# Shaping a nanobody against a response regulator receiver

A methionine on a β-strand of the target, a response regulator receiver from Legionellaceae, offers its backbone for hydrogen bonding. The starting nanobody lays its CDR3 loop alongside this strand, while CDR2 and the framework meet the target's C-terminal end. All structures and binding effects described here come from computation, not experiment.

Target sequence: MMNELERNGRNNNSLRFLVVESSLGSRILIRSHLLELNHLVDMAWDDESVLELALMRVYDFILVDKSLNKNINCYELIERIQKNSVLNQHTPMIILTASHNEDTKAQDRATYFKKPISKKDTLQLLDFLNILKK

Starting nanobody: EVQLVESGGGLVQPGGSLRLSCAASGRTSGVDNMGWFRQAPGQEREFVALIRLGDGSTDYSDSAKGRFTISRDNAKNTVYLQMNSLKPEDTGVYFCAAIELPGLLKMYWGQGTQVTVSS

Computed backbone of the complex, before any changes:
Amino acid sequence: MMNELERNGRNNNSLRFLVVESSLGSRILIRSHLLELNHLVDMAWDDESVLELALMRVYDFILVDKSLNKNINCYELIERIQKNSVLNQHTPMIILTASHNEDTKAQDRATYFKKPISKKDTLQLLDFLNILKK
Amino acid sequence: EVQLVESGGGLVQPGGSLRLSCAASGRTSGVDNMGWFRQAPGQEREFVALIRLGDGSTDYSDSAKGRFTISRDNAKNTVYLQMNSLKPEDTGVYFCAAIELPGLLKMYWGQGTQVTVSS
């Protein structure tokens, strides 16, 4: 059974996001847009803060900035979350980039999404994620 | 590790129909969603339809709803998009996608099949 913090942070149709972003300005904008669209969001800024939150709470999606920390790449961080958080070992994890780049086909791997710093980009991201999460 | 081959595209008159097929092969056991996206000239790739392989439930974009039907043949690892009442604005390259959702989200794409609806 989920603990009280996990239950108290959700309503019927809201999704709960964990977003890892090192820029304070971007964190403010991303959080504001997700809250305005009736979603729950926790913001982290580095590997330690994201792991601390992931150990305490179950998320519907974890969004990781591709350029978070020059010392840790986003793939290694995602693996650390999966390995260290039983609550989120199967949680879908998505890599965010500063600009939408169509080059993902050339690499045939992880799909990148544009950071939801504008309301338009946030709506586009959420439209896709809502379809994946039923 | 997942390979997708689309077929069924072509030239059709407005009001006509086409059925697209997408055959999946390789290591498909991790795939939990399959779908169709399209890209018109000068536009970004957009969602068209999705089928969830676990329960068969479907979702459609507003432009596809009521005209397109996504379906699956479990025996053949194949997903179809039946497109009816086609309009010139449906013209574009249609891509099949396979999606592994748990953990790092992975999307696999086919090469695409051209659909042209001439007025």
């Amino acid at each position: 059974m989920m603990n009280e913090l996990e239950r108290n942070g959700r309503n019927n149709n809201s999704l709960r996001f964990l977003v890892v972003e090192s820029s304070l300005g971007s964190r403010i904008l991303i959080r504001s847009h997700l809250l305005e669209l009736n979603h729950l969001v926790d913001m982290a800024w580095d590997d330690e803060s994201v792991l601390e939150l992931a150990l305490m709470r179950v998320y519907d999606f974890i969004l990781v900035d591709k350029s978070l920390n020059k010392n840790i790449n986003c793939y290694e961080l995602i693996e650390r979350i999966q390995k260290n958080s039983v609550l989120n070992q199967h949680t879908p994890m998505i890599i965010l980039t500063a600009s939408h780049n169509e080059d993902t086909k050339a690499q045939d791997r992880a799909t990148y999404f544009k950071k939801p710093i504008s309301k338009k980009d946030t709506l586009q991201l959420l439209d896709f994620l809502n379809i994946l999460k039923k | 590790e997942v390979q997708l081959v689309e077929s069924g595209g072509g030239l059709v008159q407005p009001g006509g129909s086409l059925r697209l097929s997408c055959a999946a092969s390789g290591r498909t056991s991790g795939v939990d969603n399959m779908g169709w996206f399209r890209q018109a000239p000068g536009q970004e790739r957009e969602f068209v339809a999705l089928i969830r392989l676990g329960d068969g439930s479907t979702d459609y974009s507003d432009s596809a709803k009521g005209r397109f039907t996504i379906s699956r043949d479990n025996a053949k690892n194949t997903v179809y998009l039946q497109m009816n009442s086609l309009k010139p604005e449906d013209t574009g390259v249609y891509f099949c996608a396979a999606i592994e959702l748990p953990g790092l989200l992975k999307m696999y794409w086919g090469q695409g099949t051209q659909v042209t609806v001439s007025s």

Residues are numbered sequentially along each chain, not by an antibody scheme. Every swap is made in the nanobody, and each trial is compared with the template, the best design so far.

## Trial 1

The first swap is glycine 103 to leucine, in CDR3. The glycine forms backbone hydrogen bonds with target Thr91 and Met93. It seems from the prediction that leucine here is highly unfavorable to binding. No reliable pose emerges, perhaps because a side chain crowds the place where the two backbones meet.

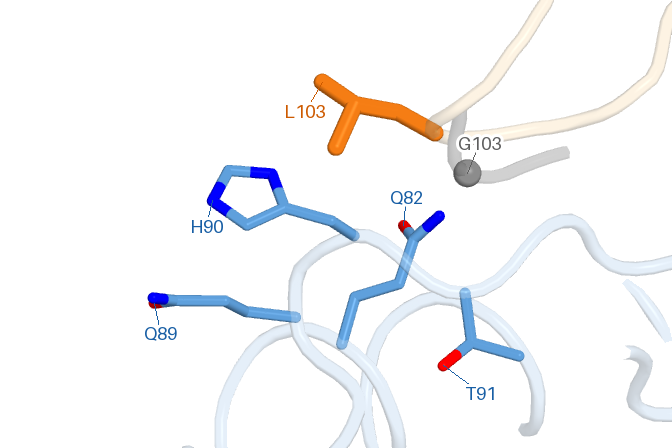
Glycine 103 to leucine near target Gln82, His90 and Thr91, with the old side chain gray, the new orange and target residues blue. Throughout, dashed lines are the polar contacts of just the one model drawn; the description keeps to bonds found in a majority of the models.

## Trial 2

Serine 57 goes to glutamate in CDR2, with isoleucine 99 to threonine and glycine 103 to serine in CDR3. Ser57 hydrogen-bonds to target Lys134, Ile99 grazes Leu132, and Gly103 pairs with the target backbone. Following these swaps, the complex shows severely impaired predicted binding. The pose is uncertain, and losing the glycine is only one possible cause.

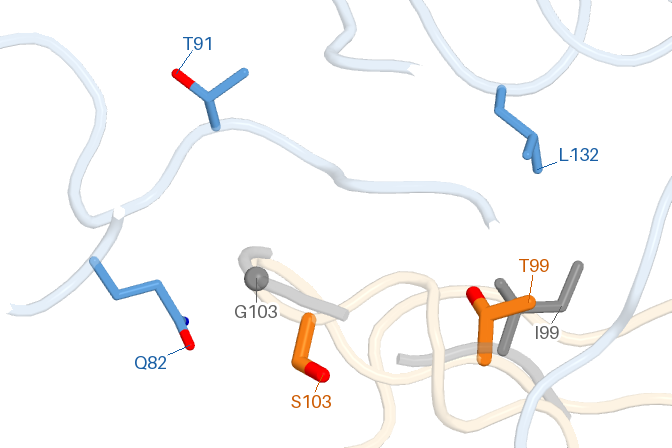
Glycine 103 to serine and isoleucine 99 to threonine, overlaid on the earlier pose near target Gln82, Thr91 and Leu132.

## Trial 3

Glycine 103 to alanine accompanies leucine 104 to alanine. Next to the backbone-bonded glycine, Leu104 rests against target Tyr75, Ile78, Ile95 and Ala110. The model suggests that this pair leaves affinity far lower than before. No pose can be trusted. Either the added methyl group or the lost hydrophobic bulk could be responsible.

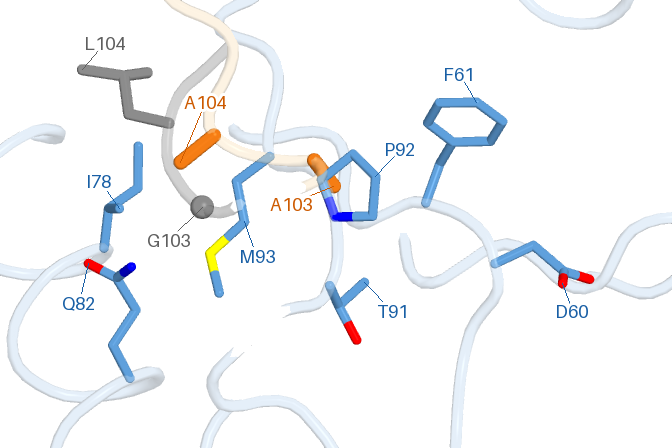
Both alanine swaps, overlaid on the earlier pose near target Ile78, Thr91 and Met93.

## Trial 4

Leucine 104 to isoleucine changes the branching of the side chain in that hydrophobic patch. Against the template, the variant's computed binding is judged equivalent. Ile104 keeps target Tyr75 and Ile78 but leaves Ile95 and Ala110. Gly103 loses its Thr91 bond, while nanobody Asp59 gains a salt bridge with Lys134, so gains and losses may balance.

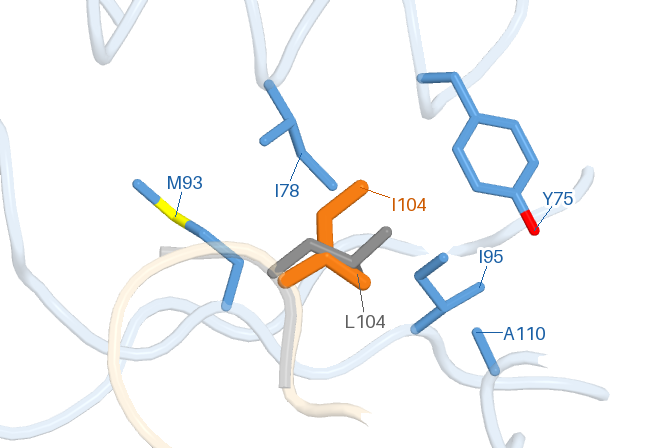
Leucine 104 to isoleucine among target Tyr75, Ile78, Ile95 and Ala110.

## Trial 5

Proline 102 to arginine replaces the CDR3 residue lying against target His90. The modelled interface is plausibly more stable afterward, and Arg102 enters the template. It still meets His90, while nanobody Leu101 loses Pro92. The contacts do not explain the gain, though removing the proline ring may relax the loop.

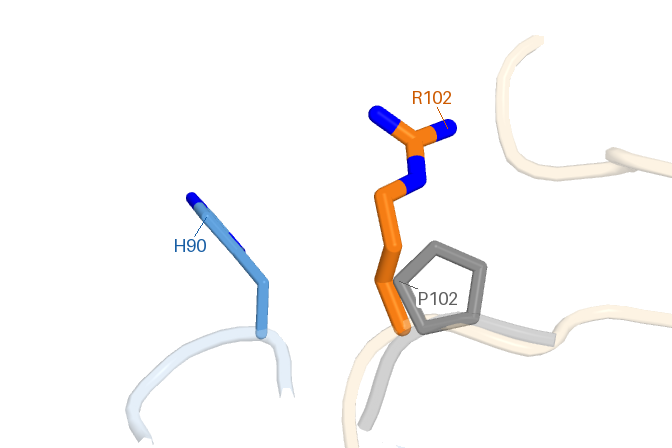
Proline 102 to arginine beside target His90.

## Trial 6

This trial combines glycine 103 to aspartate, leucine 105 to phenylalanine and methionine 107 to leucine, all in CDR3. Like Gly103, Leu105 bonds to the backbone of target Met93, and it also contacts Ile94. Met107 touches Thr111 and Phe128. Under these swaps, predicted binding is far worse. No dependable pose results, and the glycine is again a suspect without being isolated.

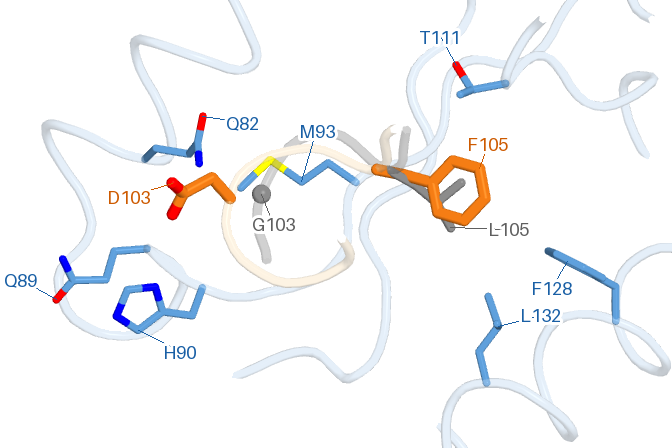
Leucine 105 to phenylalanine and glycine 103 to aspartate, overlaid on the earlier pose near target His90, Met93 and Phe128.

## Trial 7

Leucine 50 to valine shortens a CDR2 side chain that leans on target Ile131. The swap seems inconsequential for predicted binding, and the template keeps leucine. Valine still reaches Ile131, which probably explains the tolerance, and nanobody Tyr108 picks up Arg109.

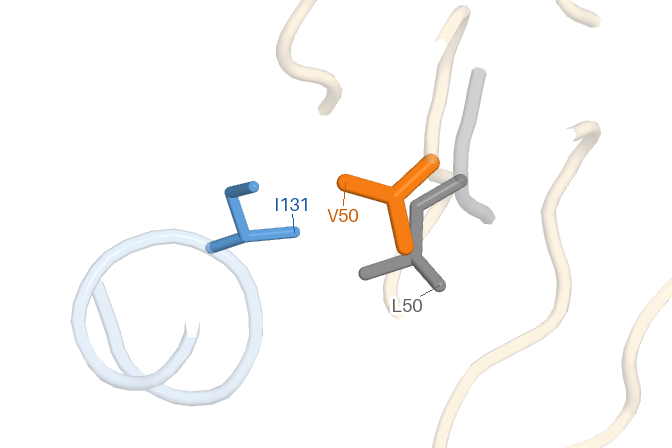
Leucine 50 to valine beside target Ile131.

## Trial 8

Glycine 103 to isoleucine puts a β-branched residue opposite target Thr91 and Met93. Following this swap, the modelled complex shows greatly impaired binding. Ile103 touches Gln82 and keeps the Met93 bond but not the Thr91 bond. Its neighbors Arg102 and Leu104 lose His90 and Ile78, respectively, suggesting that the added bulk displaces the loop despite small gains elsewhere.

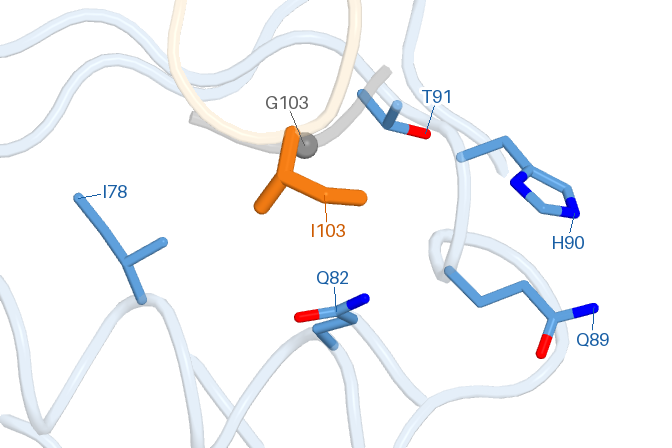
Glycine 103 to isoleucine near target Ile78, Gln82, His90 and Thr91.

## Trial 9

In CDR2, aspartate 55 to serine joins aspartate 59 to valine. Asp55 has no lasting target contact, and Asp59 only brushes Ile131 and Lys134. The model suggests that affinity is higher than before, so both swaps are carried forward. Neither residue gains a contact, although nanobody Met107 adds a backbone hydrogen bond to target Thr111. Removing negative charge may help, but the two contributions cannot be separated.

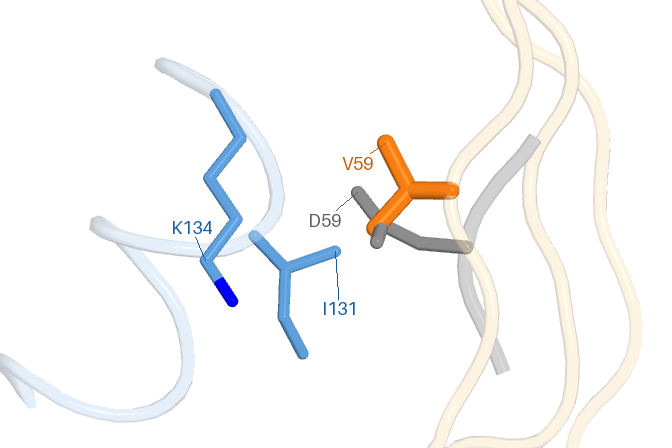
Aspartate 59 to valine near target Ile131 and Lys134.

## Trial 10

Threonine 58 to alanine alters a CDR2 residue with no regular target partner, while glycine 103 to tyrosine adds a ring opposite Thr91 and Met93. Compared with the template, the variant's computed binding is judged worse. Tyr103 reaches target Ile78 and Gln82 and keeps the Met93 bond, but the Thr91 bond goes, and nanobody Met107 loses Thr111. The new contacts may only partly offset a disturbed loop.

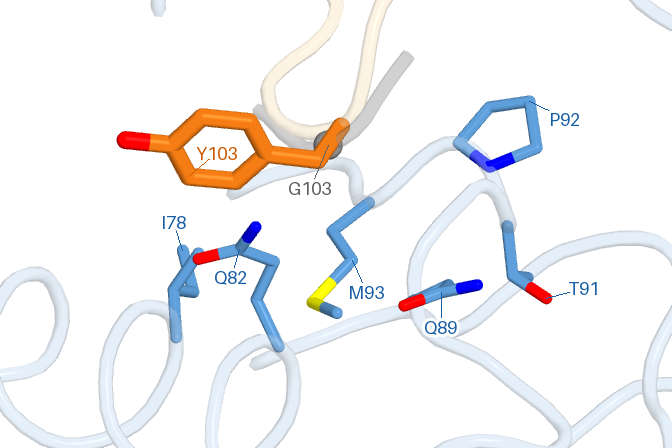
Glycine 103 to tyrosine near target Ile78, Gln82, Thr91 and Met93.

## Trial 11

Leucine 101 to isoleucine reshapes a CDR3 side chain touching target Leu132. The predicted interface is plausibly as stable as before, and leucine stays. Isoleucine preserves the contact, so either shape appears to suit it, although nanobody Arg52 loses a hydrogen bond to the Lys134 backbone.

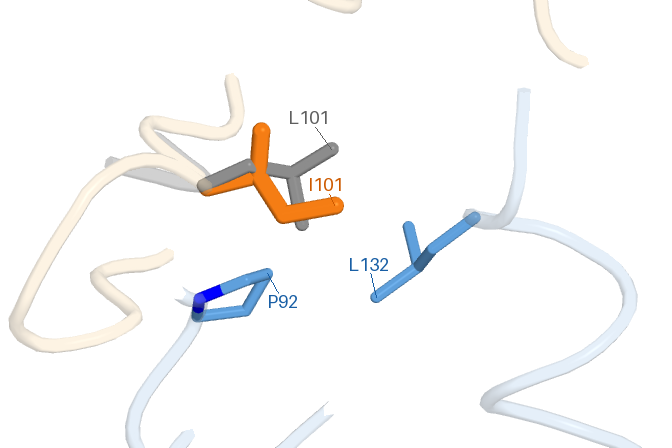
Leucine 101 to isoleucine near target Pro92 and Leu132.

## Trial 12

Asparagine 33 to histidine, at a CDR1 position without sustained contact, is paired with leucine 104 to isoleucine in the Tyr75 patch. Under these swaps, predicted binding is essentially unaffected, and neither is kept. His33 skims target Leu132, and Ile104 holds Tyr75, Ile78 and Ile95. Nanobody Ile99 and Leu105 gain Phe128 and Phe113, respectively, perhaps compensating for the lost Ala110 contact and Thr91 bond.

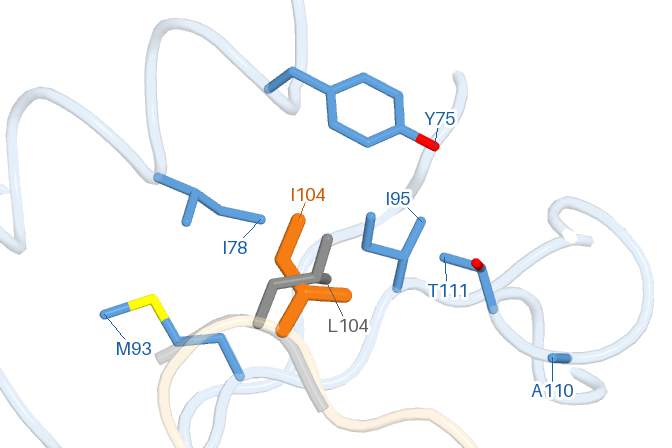
Leucine 104 to isoleucine near target Tyr75, Ile78 and Ile95.

## Trial 13

The next swap is arginine 52 to serine in CDR2. In the template, Arg52 hydrogen-bonds to the backbone of target Ile131, Leu132 and Lys134 and lies against Lys134. Serine here seems unfavorable to predicted binding. It makes no persistent contact, presumably being too short to reach the carbonyls at the end of the target's helix.

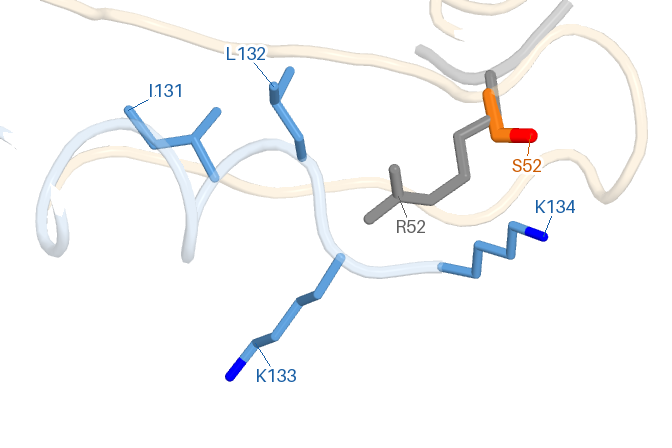
Arginine 52 to serine near target Ile131, Leu132 and Lys134.

## Trial 14

CDR3 receives leucine 105 to asparagine, methionine 107 to glutamine and tyrosine 108 to aspartate. Leu105 contacts target Met93 and Ile94, Met107 meets Thr111 and Phe128, and Tyr108 touches Arg109. Following these swaps, the complex shows sharply impaired computed binding. The model cannot place the nanobody reliably. Polar groups probably suit this largely nonpolar surface poorly, though no single swap can be blamed.

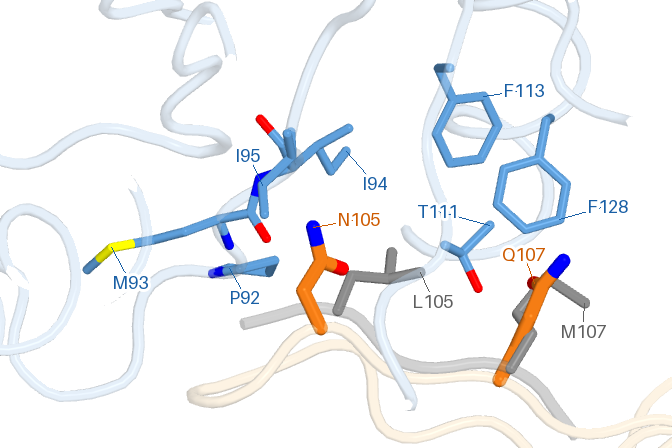
Leucine 105 to asparagine and methionine 107 to glutamine, overlaid on the earlier pose near target Ile94, Thr111 and Phe128.

## Trial 15

Arginine 52 to lysine, glycine 103 to arginine and leucine 104 to glutamine together alter the contacts with the target's helix end, the Met93 strand and the Tyr75 patch. The model suggests that they leave affinity much lower than before. Lys52 keeps only the Lys134 backbone bond. Arg103 meets Gln82 and retains Met93 but loses Thr91, while Gln104 touches just Tyr75 and Ile95. All three could contribute.

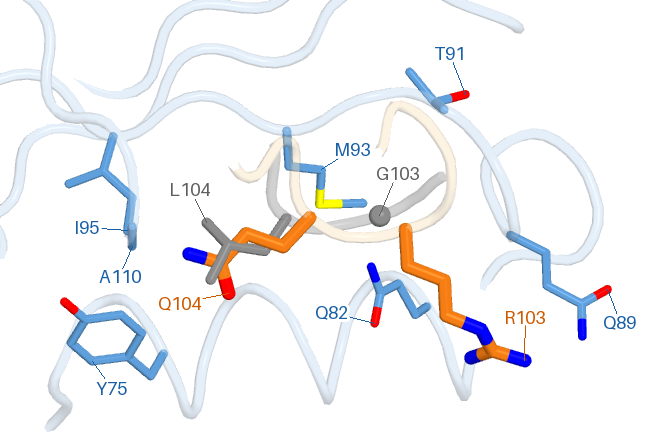
Leucine 104 to glutamine and glycine 103 to arginine near target Tyr75, Gln82, Met93 and Ile95.

## Trial 16

Leucine 104 to isoleucine, in the Tyr75 patch, comes with leucine 105 to tyrosine, beside target Met93 and Ile94. The variant's predicted binding is judged equivalent, so the template stands. Tyr105 adds a backbone bond to Thr111 and contacts with Thr111, Phe113 and Phe128. Ile104 trades Ile95 for Arg109, and Gly103 loses its Thr91 bond. A ring apparently fits at 105, but more contacts need not mean a better design.

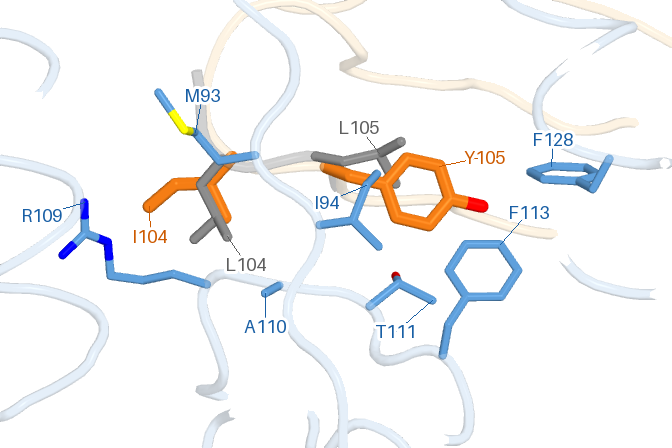
Leucine 105 to tyrosine and leucine 104 to isoleucine near target Ile94, Thr111, Phe113 and Phe128.

## Trial 17

Glycine 30 to serine in CDR1 and glycine 54 to arginine in CDR2 join leucine 104 to isoleucine. Neither glycine has a regular target contact, whereas Leu104 touches Tyr75, Ile78, Ile95 and Ala110. The modelled interface is plausibly more stable, and all three enter the template.

Ser30 and Arg54 remain out of steady contact, and Ile104 exchanges Ile95 for Arg109. Nanobody Leu105 gains Phe113 and a backbone bond to Thr111, and Lys106 bonds to the Asp108 backbone. Gly103 loses its Thr91 bond, and Met107 its packing against Thr111. Since Ile104 was neutral earlier, the glycine swaps may help indirectly, but none is isolated here.

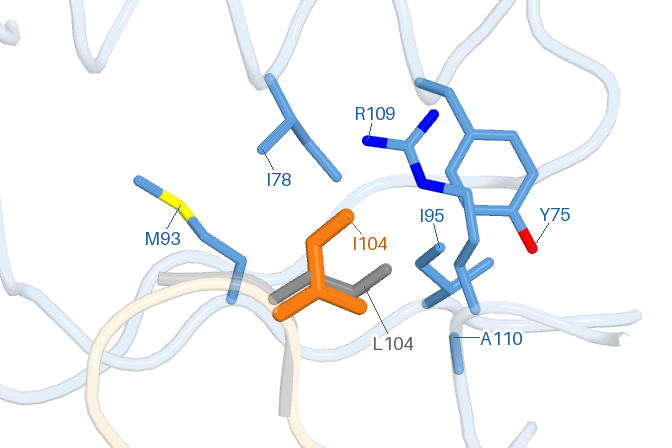
Leucine 104 to isoleucine near target Tyr75, Ile78, Arg109 and Ala110.

## Trial 18

Arginine 102 to glutamate reverses the charge beside target His90. Under this swap, predicted binding is worse, and arginine stays. Glu102 adds a hydrogen bond to His90 and Ile104 regains Ile95, but Ile104 loses Arg109 and Ala110, and Arg52 loses its Leu132 bond. These losses may outweigh the gains.

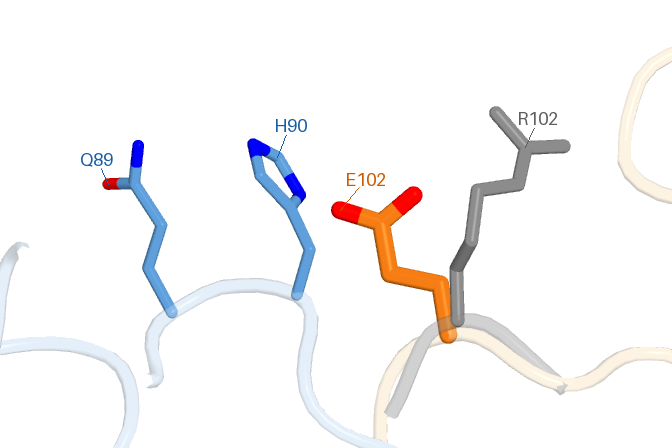
Arginine 102 to glutamate near target Gln89 and His90.

## The resulting design

The best design comes from trial 17 and carries Ser30, Arg54, Ser55, Val59, Arg102 and Ile104. Its predicted binding is far better than that of the start, and its interface is modelled with confidence.

Final nanobody: EVQLVESGGGLVQPGGSLRLSCAASGRTSSVDNMGWFRQAPGQEREFVALIRLRSGSTVYSDSAKGRFTISRDNAKNTVYLQMNSLKPEDTGVYFCAAIELRGILKMYWGQGTQVTVSS

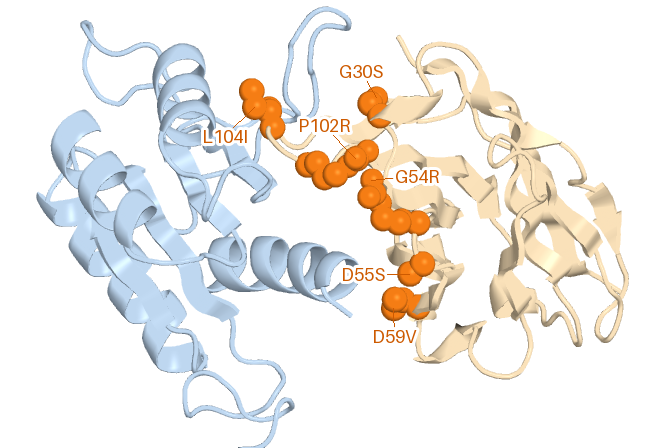
The final complex, with the target pale blue, the nanobody pale orange and the changed side chains as orange spheres.

## What the target wants

The predictions favor a CDR3 that pairs its backbone with target Met93 and Thr111, with glycine at nanobody position 103. Position 104 suits leucine or isoleucine against Tyr75 and Ile78. Leucine or tyrosine at 105 covers Ile94 and Phe113, and Met107 meets Phe128. Beside His90, arginine at 102 is preferred to proline or glutamate.

At the target's C-terminal end, the predictions favor Arg52 for its backbone hydrogen bonds, with aliphatic side chains at 50 and 101 against Ile131 and Leu132. Designs with fewer acidic residues in CDR2 also fare well, though the cause is uncertain.

The predictions argue against any side chain at 103 and against shortening Arg52. Small or polar replacements at 104, 105 and 107 also look risky, although these appear only in combination with other swaps.